The target is the flagellar hook-length control protein-like C-terminal domain-containing protein from Piscirickettsiaceae.

Target sequence: MPSSIQQIQASFDPIEDRILLRLHTGDQSLQAWLTRRYTQLLIPALQGQHPKTGAPLLPAKQHAMAQMSSQKMQQEGNFDSPYQEPETVEKPLGEVPILLAKMTFKDLEGDNPQIVLEPDQGKGIALSYRPELTGALSKILQQAILKADWQLVLDPILQLPEQVTLQ

Starting minibinder sequence: MKVYIVNKERSPDGVYELVEYLIEDNGRKRRVKVHHPLKSFTLEIYNREEDLRERRRRGEKVRILTIDLDGPDTVLN

Every structure and effect on binding described here is a prediction model's presumably reasonable guess, and none has been measured.

The first design changes binder isoleucine 45 to lysine and is predicted to bind worse. Ile45 sits on the fourth strand, against target Leu30, Pro92, Leu93 and Lys123. With lysine there, the binder cannot be placed reliably. A charged side chain probably suits this largely nonpolar patch poorly, especially beside another lysine. The starting sequence remains the working design.

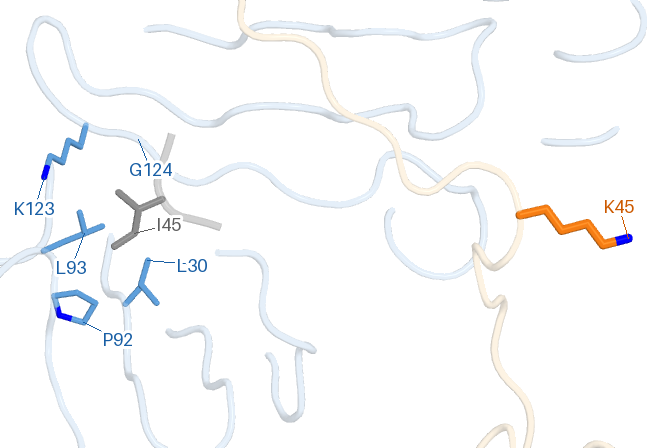
Isoleucine 45 to lysine, laid onto the earlier pose, with the old side chain gray, the new one orange, and target Leu30, Pro92, Leu93 and Lys123 blue. Only one of the repeated predictions is pictured each time, with dashes for its possible hydrogen bonds; the text goes by what most predictions agree on, which may be fewer bonds.

Changing lysine 33 to phenylalanine, on the binder's third strand, comes out ahead in the prediction. Lys33 only grazes target Glu76, whereas Phe33 lies against target Ile140, Gln143, Ala144 and Lys147 and forms a backbone hydrogen bond with Ala10. The pose shifts: binder Val3, Arg10 and Tyr16 reach target Tyr83, Phe79 and Ala136, respectively, while binder Thr42 loses its hydrogen bonds to target Ser128. Covering the nonpolar helix surface around Ile140 plausibly helps, as may the new pose. This becomes the working design.

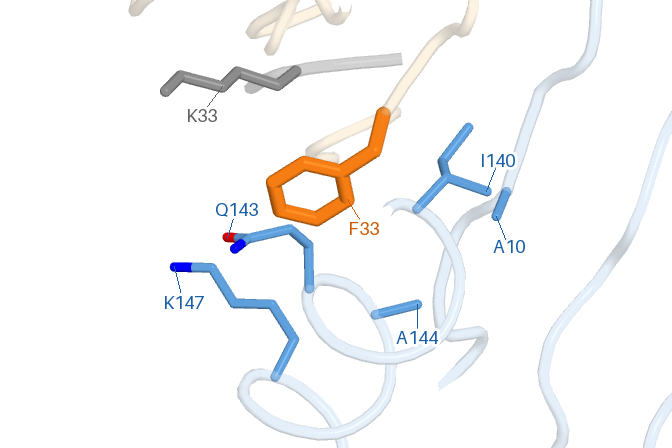
Lysine 33 to phenylalanine, with the old binder laid onto the new pose, beside target Ala10, Ile140, Gln143, Ala144 and Lys147.

A design combining isoleucine 45 to serine with valine 62 to tyrosine is predicted to bind far more weakly. Ile45 rests on target Pro92, Leu93 and Lys123, while Val62, in a binder loop, has no stable partner. The variant yields no trustworthy pose. Lost nonpolar packing at 45 would also fit the lysine result, but the tyrosine may contribute. Neither substitution is kept.

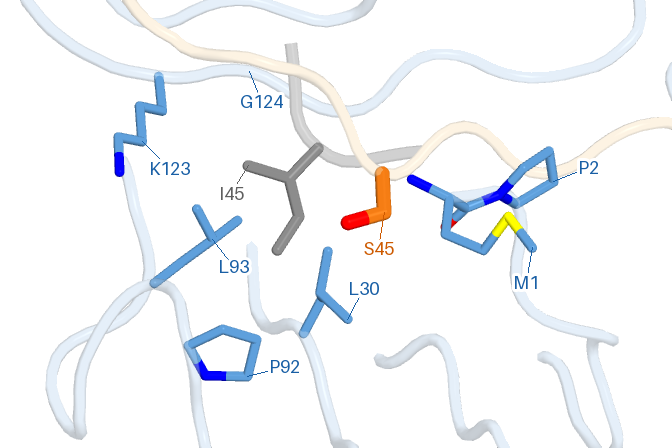
Isoleucine 45 to serine, laid onto the earlier pose, near target Leu30, Pro92, Leu93 and Lys123.

Phenylalanine 33 to isoleucine, together with threonine 42 to proline, is predicted to bind better. Ile33 keeps the backbone bond to target Ala10 and the packing on Ile140 and Gln143, but gives up Ala144 and Lys147. In the binder loop, Thr42 leans on target Pro2 and Ser3, whereas Pro42 only skims the surface. Binder Glu9 and Tyr16 gain target Ser70 and Lys139. Proline may stiffen the loop, but the contacts offer no clear explanation, and neither substitution can be credited alone. Both are carried forward.

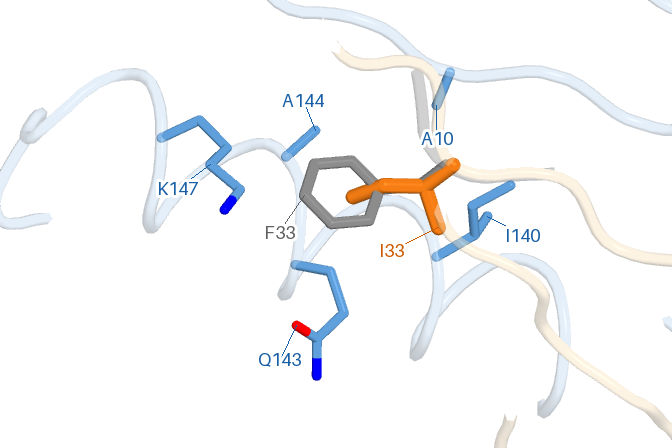
Phenylalanine 33 to isoleucine, with target Ala10, Ile140, Gln143, Ala144 and Lys147.

With isoleucine 33 to glutamate and histidine 35 to leucine, the binder is predicted to bind more tightly. Glu33 loses the backbone bond to target Ala10 and merely brushes Ile140 and Gln143. Leu35, on the same strand, retains histidine's backbone bond to target Ile8 and its packing on Ile8 and Ala136, and adds Ile140. Leucine may take over the covering of this nonpolar surface, leaving position 33 free to be polar, though the two effects are not separated. Both enter the working design.

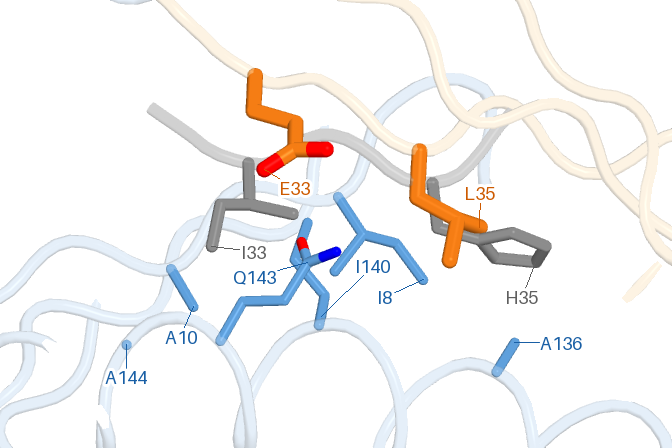
Histidine 35 to leucine and isoleucine 33 to glutamate, with target Ile8, Ala10, Ala136, Ile140 and Gln143.

The next design carries asparagine 7 to lysine, valine 34 to isoleucine and proline 37 to leucine, and comes out ahead in the prediction. Binder position 7, on the first strand, has no lasting contact either way. Ile34 meets target Gln7, Gln9 and Tyr83, as valine does. Leu37 keeps target Ile5, reaches Leu133 and forms a backbone hydrogen bond with Gln6. Proline lacks an amide hydrogen, so replacing it may extend the strand pairing, although that substitution is not tested alone. Binder Glu9 also gains a salt bridge to target Lys139. All three substitutions are kept.

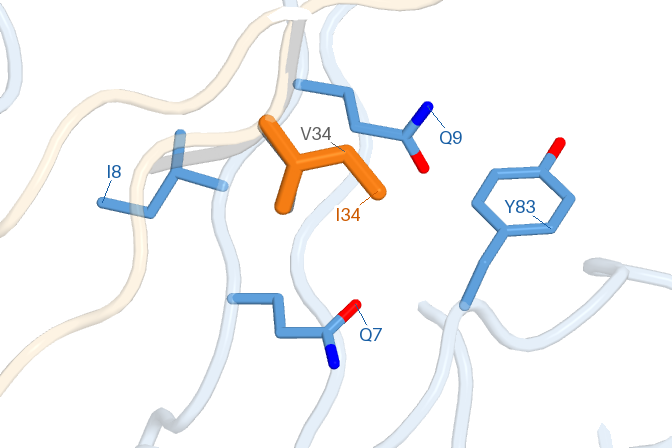
Valine 34 to isoleucine, with target Gln7, Ile8, Gln9 and Tyr83.

Arginine 31 to tyrosine plus valine 32 to isoleucine leaves predicted binding about the same. Both lie on the binder's third strand. Neither residue at 31 engages the target steadily, and Ile32 rests on target Tyr83 just as Val32 does, so the extra carbon seems to add little. The working design stands.

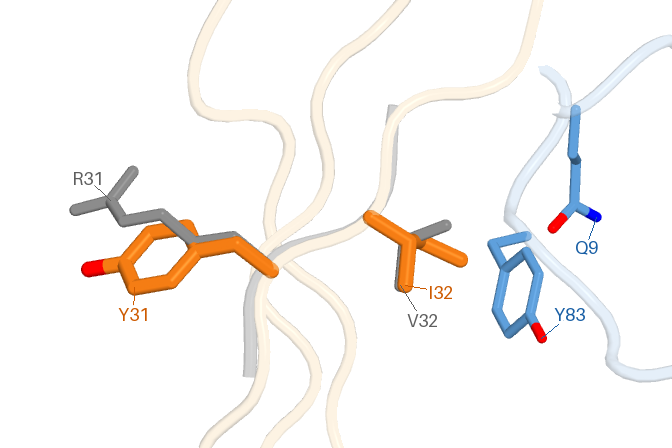
Valine 32 to isoleucine and arginine 31 to tyrosine, with target Gln9 and Tyr83.

On the binder's fifth strand, leucine 65 to glutamine with aspartate 68 to tryptophan comes out level in the prediction. Gln65 keeps the backbone bond to target Phe105 but trades packing on that residue for a hydrogen bond to His50. Trp68 stays against target Lys102, adds a backbone hydrogen bond to Lys52 and removes a negative charge near Asp120. Gains and losses may cancel, or each may be small. Neither substitution is adopted.

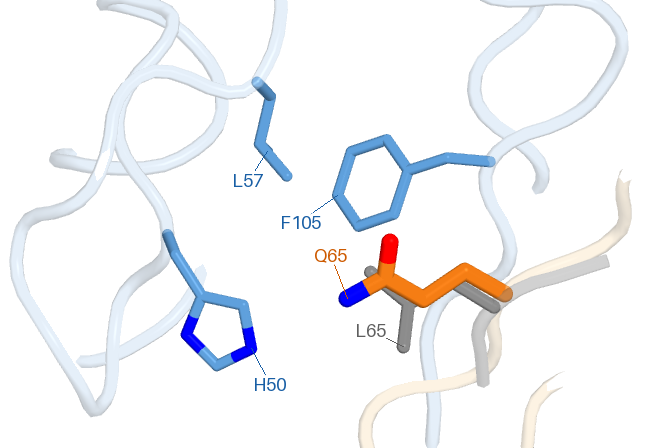
Leucine 65 to glutamine, with target His50, Leu57 and Phe105.

A design with glutamate 33 to leucine and leucine 37 to methionine is predicted to bind about as well as the working design. Glu33 lies against target Gln143; Leu33 adds Ile140, Ala144 and the backbone bond to Ala10. Met37 preserves the backbone bond to target Gln6 and picks up Ile8 while losing Leu133. More nonpolar contact at 33 may be redundant when binder Leu35 already covers Ile140. The pair is set aside.

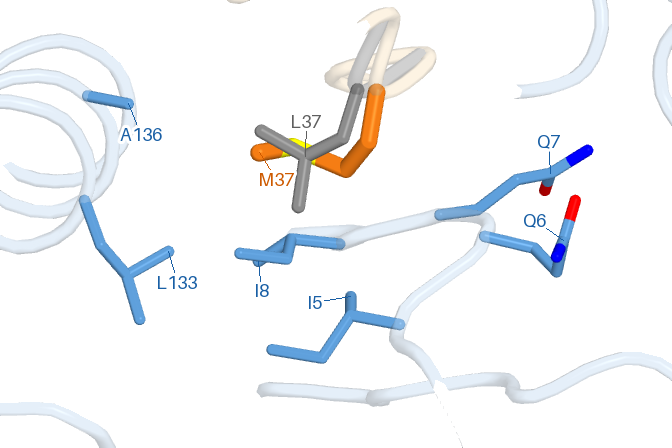
Leucine 37 to methionine, with target Ile5, Gln6, Ile8 and Leu133.

Glutamate 33 to lysine and proline 42 to threonine, both returns to starting residues, make no clear difference in the prediction. Lys33 hydrogen bonds to target Gln143, where glutamate packs, and Thr42 settles on target Pro2 in place of proline's glancing contacts. In this setting, neither the charge at 33 nor the proline appears essential. The working design keeps Glu33 and Pro42.

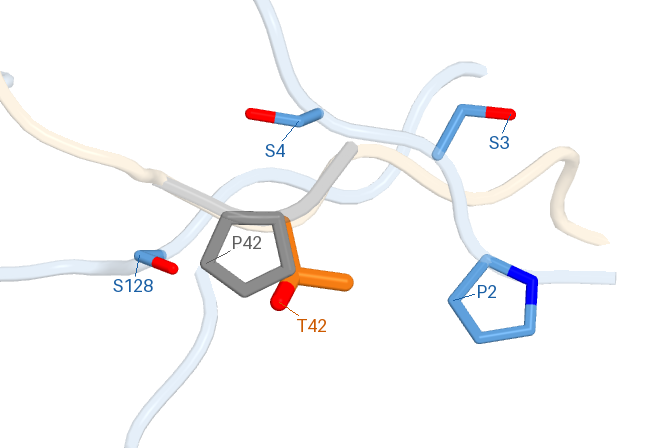
Proline 42 to threonine, with target Pro2, Ser3, Ser4 and Ser128.

Changing binder isoleucine 5 to proline also comes out even in the prediction. This first-strand position holds no steady target contact with either residue. Proline often disrupts strands, so the result should not be read as reassurance about folding. It is not kept.

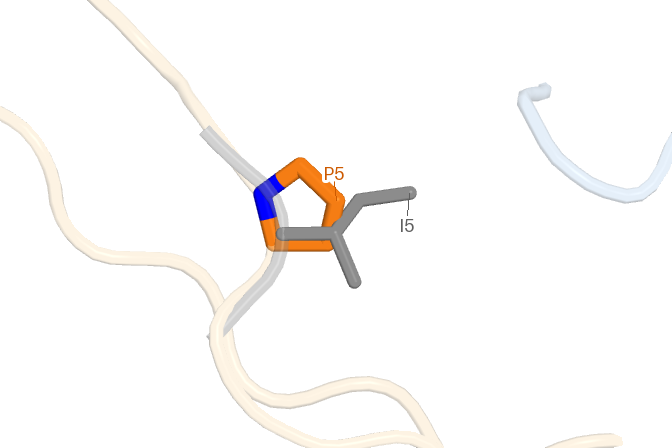
Binder isoleucine 5 to proline, with no target residue near enough to draw.

Arginine 31 to tyrosine, now alone, is predicted to bind about equally well. Neither side chain finds a stable partner on the target, which probably explains why exchanging a charge for an aromatic ring matters so little. Arg31 stays.

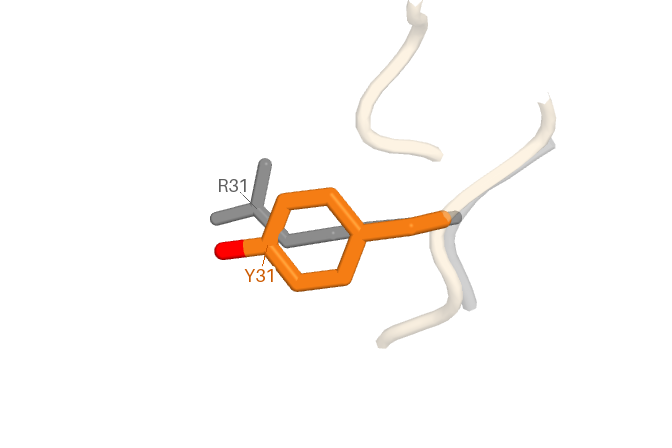
Arginine 31 to tyrosine, with no target residue within drawing range.

Valine 32 to isoleucine by itself leaves the prediction essentially unchanged. Val32 touches target Tyr83, while Ile32 here has no persistent contact. Isoleucine thus comes out level with or without that contact, suggesting it contributes little. Val32 stays.

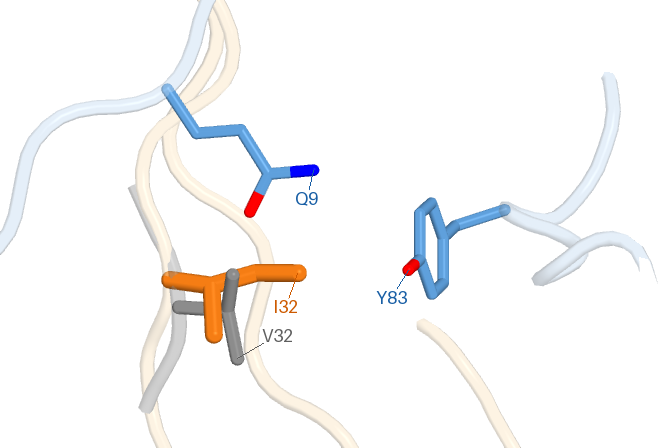
Valine 32 to isoleucine, with target Gln9 and Tyr83.

Combining histidine 36 to arginine, asparagine 47 to aspartate and valine 62 to lysine gives similar predicted binding. On the third strand, Arg36 exchanges histidine's packing on target Gln7 for hydrogen bonds to the backbone of Phe79 and Ser81. In the binder's loops, Asp47 meets target Lys123 more fully than asparagine does, and Lys62 turns a packing contact with target Asp107 into a salt bridge. However, binder Glu9 and Arg55 lose their salt bridges to target Lys139 and Asp107, so polar contacts may simply be redistributed. None is carried forward.

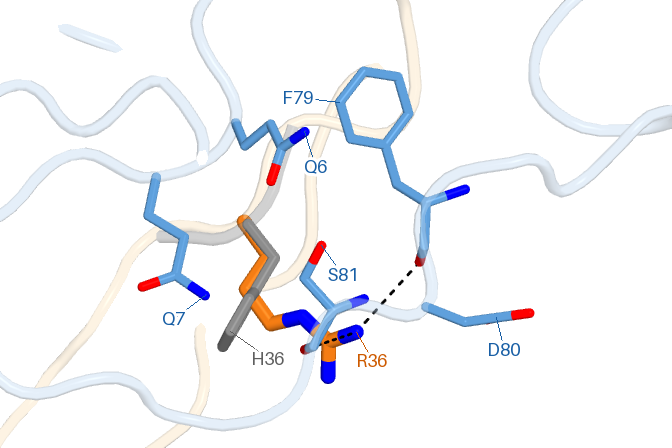
Histidine 36 to arginine, with target Gln7, Phe79, Asp80 and Ser81.

Glutamate 33 to proline with isoleucine 67 to valine comes out neither ahead nor behind in the prediction. Pro33 only grazes target Gln9, Ile140 and glutamate's partner Gln143. On the fifth strand, the shorter Val67 loses packing on target His50 and Met103 but keeps Pro51, Lys52 and the backbone bond to Met103, which apparently suffice. The working design is unchanged.

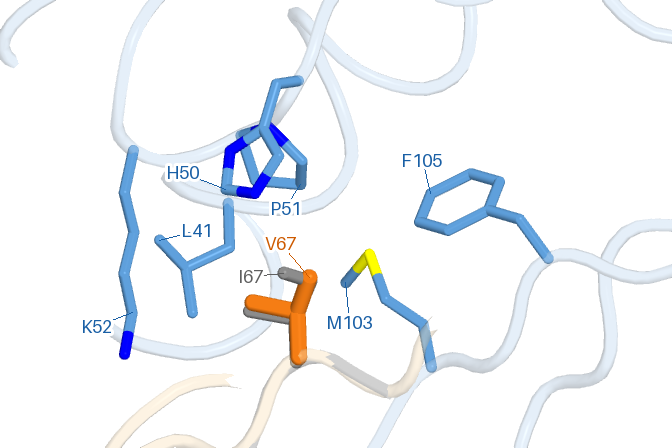
Isoleucine 67 to valine, with target His50, Pro51, Lys52 and Met103.

A design with lysine 39 to arginine, leucine 52 to glutamate and isoleucine 67 to valine is predicted to bind about as tightly as the working design. Binder loop residue Lys39 lies on target Met73 and Gln74, whereas Arg39 just brushes target Ile5. Position 52, in the binder's helix, has no regular target contact before or after, and Val67 again keeps its backbone bond while shedding some packing. The lost contacts seem dispensable, and none of the substitutions is retained.

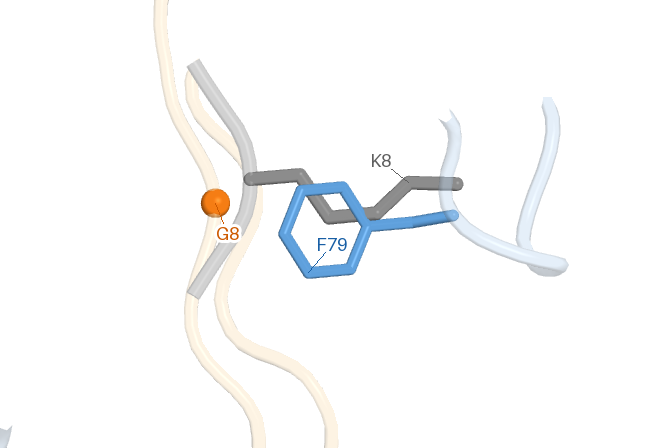
Lysine 8 to glycine, with target Phe79.



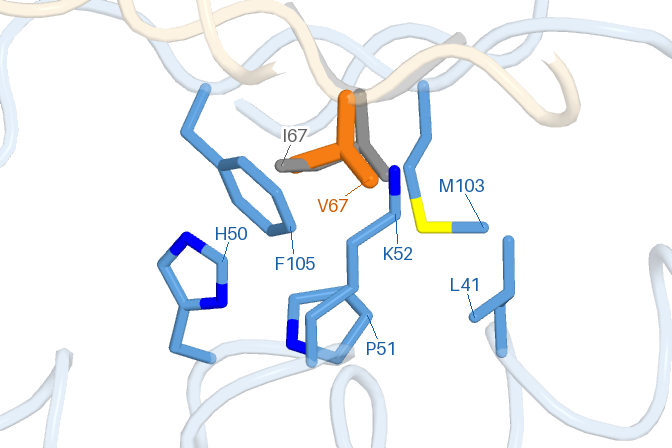
Isoleucine 67 to valine, with target Leu41, His50, Pro51, Lys52, Met103 and Phe105.

Just before that three-substitution design in the order of testing, lysine 8 to glycine is tried on the same working design, and predicted binding holds roughly steady. Lys8, on the binder's first strand, has no stable target partner, and Gly8 only grazes target Phe79. Removing the side chain seems to cost little because it does little at the interface. Lys8 stays.

The best design overall carries asparagine 7 to lysine, lysine 33 to glutamate, valine 34 to isoleucine, histidine 35 to leucine, proline 37 to leucine and threonine 42 to proline. It is predicted to bind far better than the start, with a confidently modelled interface.

Final sequence: MKVYIVKKERSPDGVYELVEYLIEDNGRKRRVEILHLLKSFPLEIYNREEDLRERRRRGEKVRILTIDLDGPDTVLN

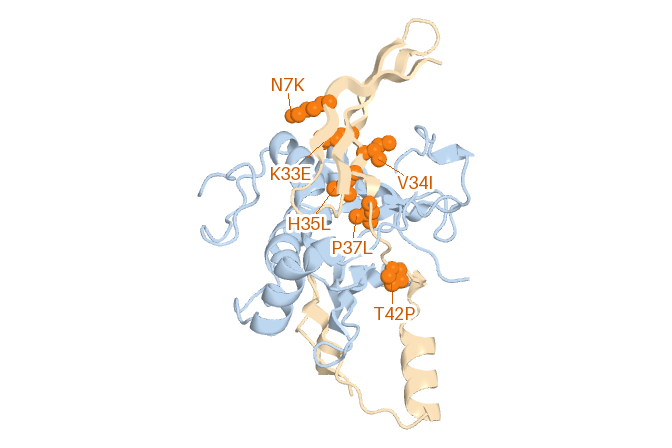
The final complex, with the target pale blue, the binder pale orange and side chains that differ from the start as orange spheres.

For this target, the predictions favor backbone pairing supported by nonpolar side chains. Binder positions 35 and 37 pair with target Ile8 and Gln6, positions 44 and 46 with Ala126 and Gly124, and positions 65, 67 and 69 with Phe105, Met103 and Ala101. The favored designs cover the target helix around Leu133, Ala136 and Ile140, first through a nonpolar residue at 33 and later through leucines at 35 and 37, though those leucines arrive only alongside other substitutions. With Leu35 present, position 33 accepts charged, nonpolar or proline residues. Binder Leu43 and Leu69 supply further packing, and Arg48 and Asp51 form salt bridges with target Glu118 and Lys106, but these positions are untested.

The predictions also favor keeping isoleucine at 45, against target Pro92 and Leu93. A charged or small polar residue there is the main thing to avoid, since both designs carrying one lose a reliable pose. Substitutions away from the interface, and exchanges of one peripheral polar contact for another, bring no clear predicted gain.